The target is a polysaccharide biosynthesis protein from Chloroflexota.

Target sequence: MTEGKELRVLVILGEGGHTVEMIRLVDLLGPVYRYAYVVVKEESLSEQKIRIPGPIYRINRPQWKVEPRWKVALRYVRLTWQSMWILARARPQVILQSGPGLAVPLSLLGKLLGARVIYVENGARVRHPSLTGRIMYRFADLFFVQWPELQEHVFPNAIYAGMLHGGLGSSEKGDGA

Starting binder: MSRRERRRALERLYRRLYRAYRRVEADIRAIEAAGRGPPEDMREIARLDRLRDRLVQMMLLAFLAM

Co-folded model of the target and the binder:
Amino acid sequence: MTEGKELRVLVILGEGGHTVEMIRLVDLLGPVYRYAYVVVKEESLSEQKIRIPGPIYRINRPQWKVEPRWKVALRYVRLTWQSMWILARARPQVILQSGPGLAVPLSLLGKLLGARVIYVENGARVRHPSLTGRIMYRFADLFFVQWPELQEHVFPNAIYAGMLHGGLGSSEKGDGA
Amino acid sequence: MSRRERRRALERLYRRLYRAYRRVEADIRAIEAAGRGPPEDMREIARLDRLRDRLVQMMLLAFLAM
Repeated sequence: MTEGKELRVLVILGEGGHTVEMIRLVDLLGPVYRYAYVVVKEESLSEQKIRIPGPIYRINRPQWKVEPRWKVALRYVRLTWQSMWILARARPQVILQSGPGLAVPLSLLGKLLGARVIYVENGARVRHPSLTGRIMYRFADLFFVQWPELQEHVFPNAIYAGMLHGGLGSSEKGDGA
Repeated sequence: MSRRERRRALERLYRRLYRAYRRVEADIRAIEAAGRGPPEDMREIARLDRLRDRLVQMMLLAFLAM
């Protein structure tokens, strides 16, 4: 009750589908928690989809394309610093993410600092797990899949969350009807 | 009730909700596997889908309350 409105939830908005999935989950939970958002500096359209307001933290993509190893290492050092700064500012109790690669260091560092991690496997993953999903299956405190084949064959302890496609409280319209 | 006792009660509730969720999934699969296809079966599957979604929501809310 009162603890719900004090709960600090950090939502990692990646690109495209990750953003849509996370916004649907936030809308489903409603304006009960103190939300904060992580967006990628190189793509700012994600923040325009936010309906429930909260602080926005910006982070750089760690890898764009194939680059020399020393440049990639420097970008991961920057990513780690940015992640620590965001965690120090937001002090989240819960981290919500769907698996952009940048979310892994942020989530693991957050978990080390006491946050609980909720992971949603990307809806594009019907039968084959993502690399991020395989990592986060070991470390997430709550793990959702959007296709039952993944629950049945790859992630038996995962929860099938068909509601992320259709939104809570509405009939399953379109192809799912 | 202490914080530890409250947390343990929520963990028990979560486990009960999870078992109910698994039973609903099994019921849906049994209806689909029977392959009968009359309108009554489709309405029953739709009802069970809504129940499953409510159970998942309650599980998530119980988890967040811990």

All structures and all verdicts on binding here come from computation, not experiment.

## Step 1: Y14W and E25R

Together, Y14W and E25R in the binder's first helix are predicted to strengthen binding. The larger ring of W14 keeps the tyrosine's contact with target L142 and also reaches I159. E25 only grazes target Q151 and Y160, whereas R25 hydrogen-bonds to Q151, lies against Y160 and forms a salt bridge with E152.

Binder L60 gains target F144, while a few contacts disappear, including the hydrogen bond from binder Y21 to Q151. Wider nonpolar coverage and better charge matching are both plausible causes, and the step cannot separate them. Both edits enter the template, the best design so far.

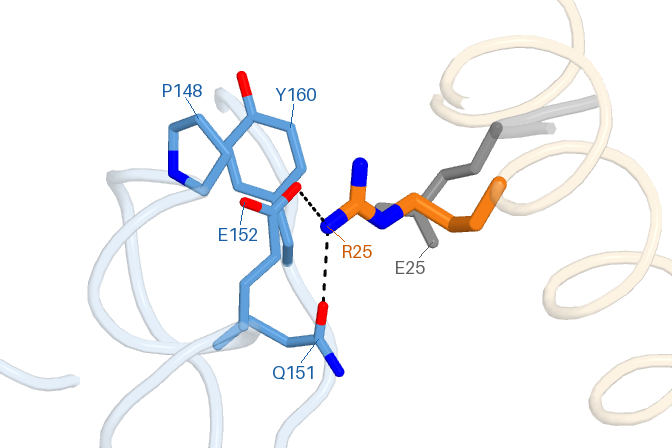
E25R beside target P148, Q151, E152 and Y160, with the old side chain gray, the new one orange and target residues blue. Dashes in these pictures mark polar contacts in a single prediction; a bond that most other predictions lack is treated as absent in the text.

## Step 2: V56A and F63V

With V56A and F63V in the second helix, predicted affinity falls sharply. In the template, V56 sits against target F144, I159 and A161. F63 rests on target R116, I118, D141 and L142 and makes a backbone hydrogen bond to R116. The variant cannot be placed reliably on the target, possibly because shrinking both side chains removes too much nonpolar surface. Neither edit is kept.

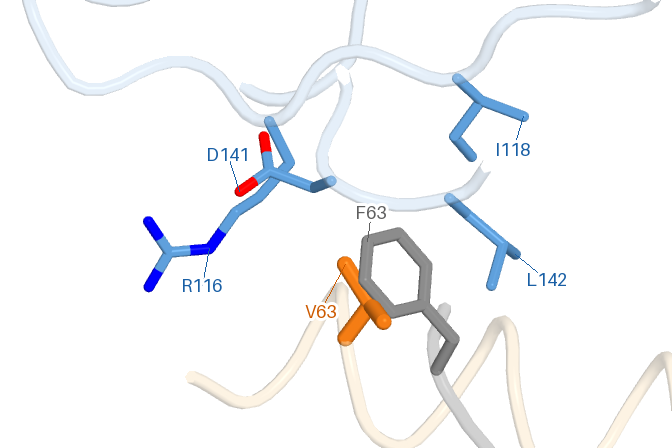
F63V with target R116, I118, D141 and L142.

## Step 3: Q57M

Q57M, in the second helix, is predicted to be advantageous. The glutamine contacts target L168, while the methionine settles against L28 in a target helix. A flexible nonpolar side chain probably suits this leucine-rich area better than a polar amide does. M57 joins the template.

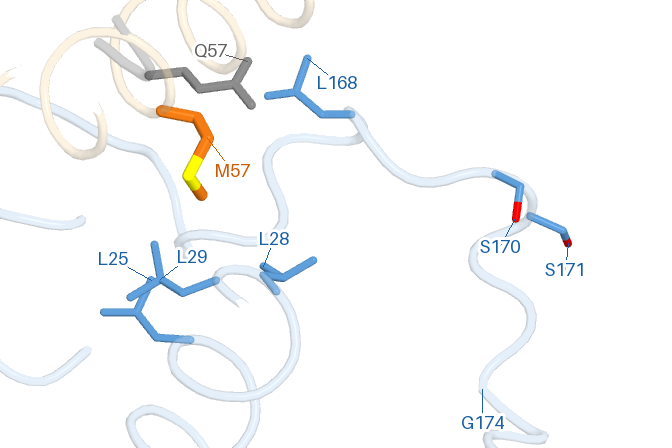
Q57M amid target residues including L25, L28, L29 and L168.

## Step 4: F63H

F63H is predicted to weaken binding severely. No dependable bound arrangement emerges, so the histidine's contacts are unknown. Because this edit comes alone, it shows that position 63 is sensitive in its own right. A smaller, more polar ring is probably a poor substitute for phenylalanine against target I118 and L142. The template keeps F63.

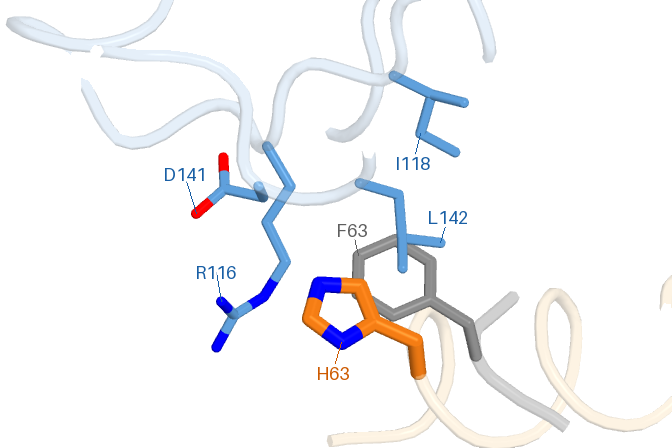
F63H beside target R116, I118, D141 and L142.

## Step 5: M57I

M57I is predicted to be tolerated, with essentially no change in binding. Isoleucine meets target L28 just as methionine does, which suggests that nonpolar character matters more here than exact shape. With nothing clearly gained, M57 stays.

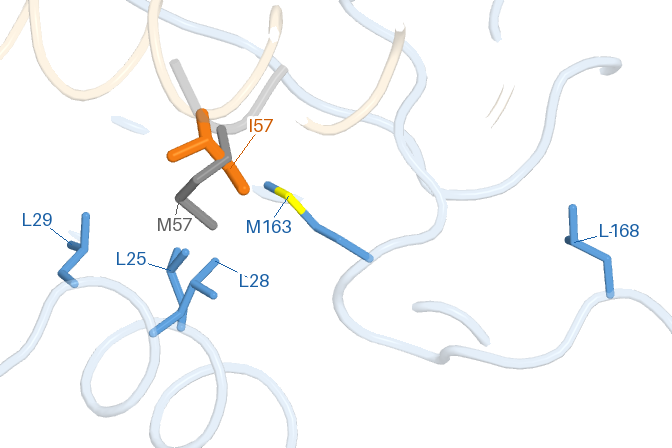
M57I with target L25, L28, L29, M163 and L168.

## Step 6: R52Q

Predicted affinity holds about level with R52Q in the second helix. Both side chains lie against target Y160, so that contact does not appear to need a positive charge. Elsewhere, binder Y21 regains its hydrogen bond to target Q151, and binder R7 no longer sits near the like-charged target R116, but no net benefit follows. The template retains R52.

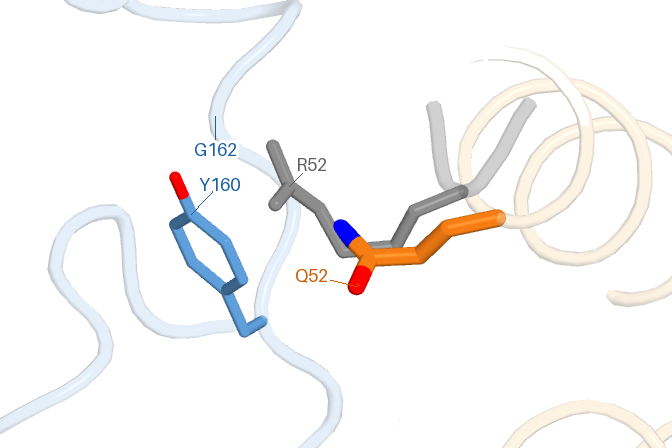
R52Q near target Y160 and G162.

## Step 7: Y18R and L64S

Combining Y18R in the first helix with L64S in the second is predicted to be highly damaging. In the template, Y18 only brushes target I159, whereas L64 nestles among target L7, L29, Y33 and V94. The variant has no trustworthy placement. A small polar serine in that hydrophobic cluster is the likelier cause, although the new arginine may contribute. Both edits are dropped.

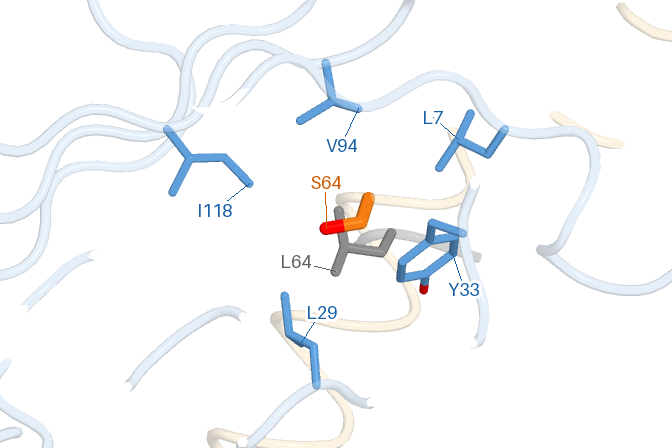
L64S among target L7, L29, Y33, V94 and I118.

## Step 8: R29V and L60F

R29V in the first helix and L60F in the second are predicted to weaken binding greatly. Valine cannot make the salt bridge that R29 forms with target E152, and it hardly reaches that residue. F60 keeps the leucine's contact with target L29 and also meets L25, I118 and F144, while binder W14 loses target I159.

Touching more residues does not guarantee a better fit. The bulky ring may disturb neighbouring packing, the lost charge pair may be costly, or both. The template is unchanged.

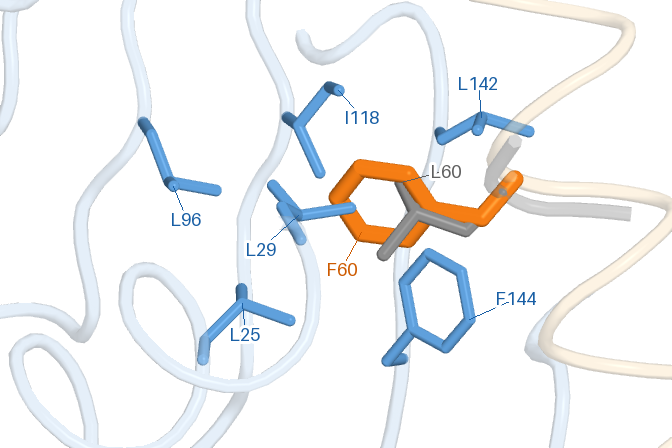
L60F with target L25, L29, L96, I118, L142 and F144.

## Step 9: M59V and L60F

When L60F is paired with M59V, predicted affinity again falls steeply. The template sets M59 against target I159 and L60 against target L29, but the variant yields no reliable complex to compare. The shorter valine may fail to reach I159. L60F is common to this step and the previous one, which casts suspicion on it without isolating it. Neither edit is carried forward.

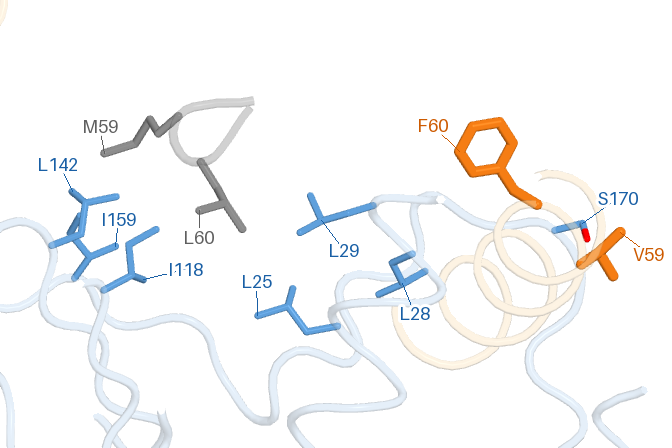
L60F and M59V laid onto the template's pose, near target residues including L25, L29, I118, L142 and I159.

## Step 10: G37D and A62T

G37D in the binder's loop and A62T in its second helix are together predicted to strengthen binding. Neither position has a lasting contact with the target before or after, so direct contacts do not explain the gain. Elsewhere, binder D53 acquires a hydrogen bond to the backbone of target G162, and binder V56 picks up target A161, perhaps through a small shift in how the helix sits. The template takes both edits.

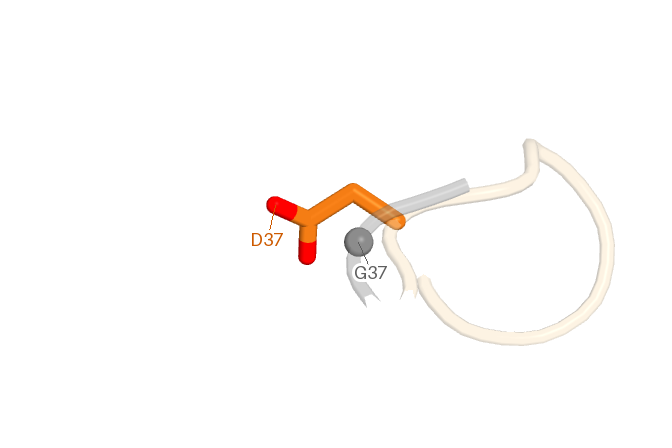
G37D, with no target residue near enough to be drawn.

## Step 11: R25Y and R52E

The pair R25Y and R52E is predicted to be damaging. Y25 hydrogen-bonds to target Q151 and E152 and still contacts Y160, but a neutral side chain cannot preserve the salt bridge. E52 only skims target Y160, against which R52 rests. The two contacts gained in step 10 also disappear. Removing positive charge near target E152 and loosening the contact with Y160 could each matter. Both arginines remain in the template.

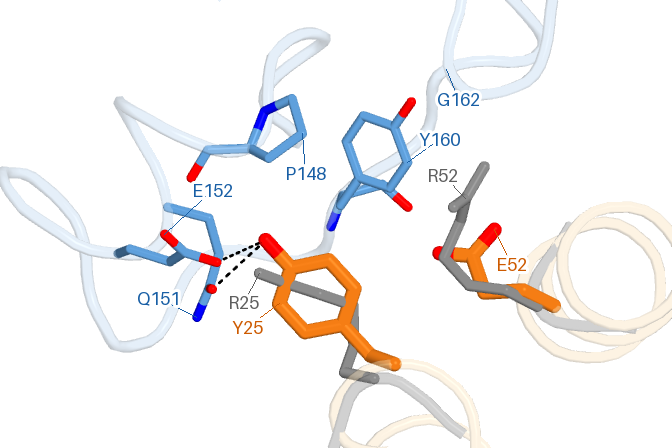
R25Y and R52E with target P148, Q151, E152, Y160 and G162.

## Step 12: R25H and F63Y

Predicted affinity falls with R25H and F63Y. H25 keeps target Y160 but loses the arginine's hydrogen bond to Q151 and salt bridge with E152. Y63 preserves most of the phenylalanine's interactions, including the backbone hydrogen bond to target R116, but loses D141. The contacts gained in step 10 vanish again.

As in step 11, the result is consistent with a preference for arginine at position 25, though the added hydroxyl at 63 may carry its own cost. Neither edit is adopted.

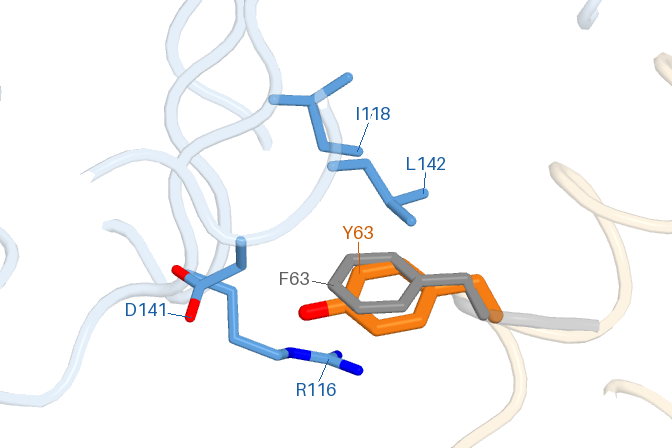
F63Y against target R116, I118, D141 and L142.

## Step 13: E32P and L61V

With E32P in the loop and L61V in the second helix, predicted affinity rises. E32 has no stable target contact, and P32 only grazes target K173. Position 61 stays at the fringe of target L29 and Y33 with either side chain.

The clearer change is at target E172, which gains a salt bridge with binder R25 and contacts with binder I28 and R29. Proline may stiffen the binder's loop, and removing a glutamate may ease the approach of E172, but L61V cannot be ruled out as a contributor. Both edits pass into the template.

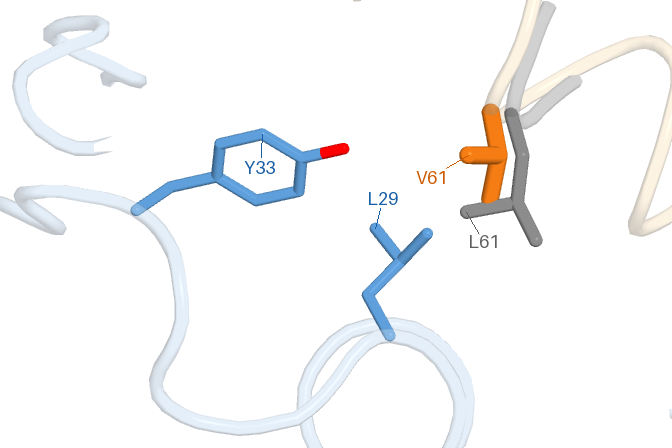
L61V near target L29 and Y33.

## Step 14: W14I

W14I is predicted to be severely damaging. Tryptophan spans target L142 and I159, whereas the isoleucine variant finds no convincing position on the target. Hydrophobicity alone seems insufficient. Since the original tyrosine also supports a modelled complex, the reach and flat face of an aromatic ring are probably what count. W14 stays.

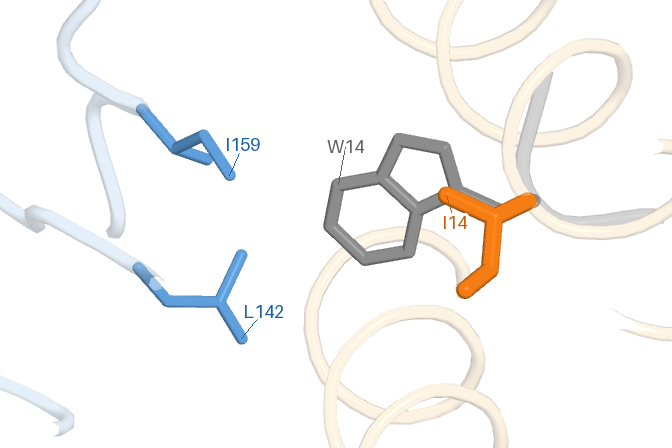
W14I beside target L142 and I159.

## Step 15: R22S and F63M

R22S in the first helix, together with F63M, is predicted to weaken binding markedly. Position 22 makes no persistent target contact in either form. M63 retains only target L142, losing I118, D141 and both interactions with R116.

Other contacts rearrange: binder R52 gains a hydrogen bond to the backbone of target S170, for example, while binder D53 loses its bond to target G162. Loss of the phenyl ring is the likelier cause, in line with step 4, although serine could also destabilize its helix. The template stands.

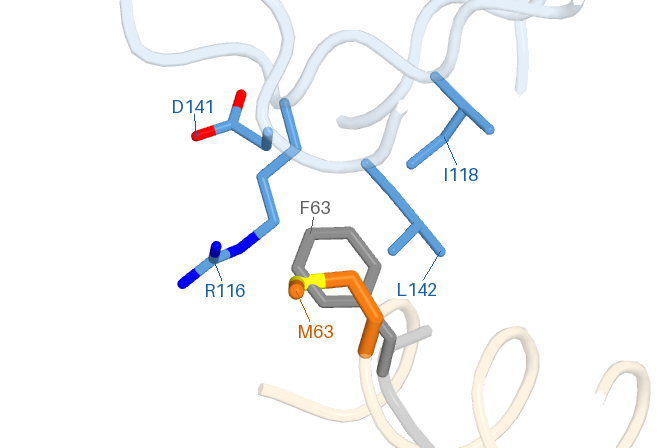
F63M with target R116, I118, D141 and L142.

## The resulting design

The best design is the template from step 13, carrying Y14W, E25R, E32P, G37D, Q57M, L61V and A62T. It is predicted to bind far better than the starting binder, and its interface is modelled with confidence.

Final binder: MSRRERRRALERLWRRLYRAYRRVRADIRAIPAAGRDPPEDMREIARLDRLRDRLVMMMLVTFLAM

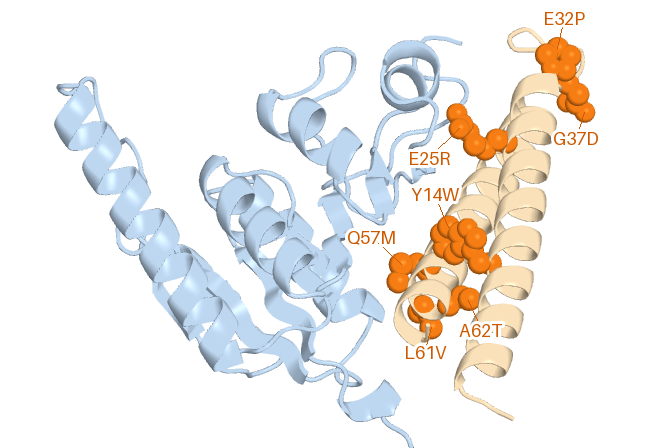
The whole final complex, with the target pale blue, the binder pale orange and side chains that differ from the start as orange spheres.

## What this target wants

The predictions favor a nonpolar face on the binder's second helix. V56, M59 and L60 cover target strand residues I118, F144, I159 and A161, F63 lies across target R116, I118, D141 and L142, and L64 fills the cluster around target L29 and Y33. Binder position 57 takes methionine or isoleucine against target L28.

On the first helix, they favor a large aromatic at 14, with tryptophan bridging target L142 and I159, and they keep Y21 hydrogen-bonded to the backbone of target Y160. Arginines at 25 and 29 complement target E152 and E172. Around this core, binder D49 and D53 hydrogen-bond to target loop residues, and position 52 accepts arginine or glutamine. Positions with little direct contact are also worth varying, since paired edits there improve predicted binding.

The clearest things to avoid are histidine at 63 and isoleucine at 14, each tested alone. On the less certain evidence of paired edits, the predictions also disfavor other replacements of F63, smaller side chains at 56 or 59, phenylalanine at 60, serine at 64, glutamate at 52, and removal of the arginine at 25 or 29.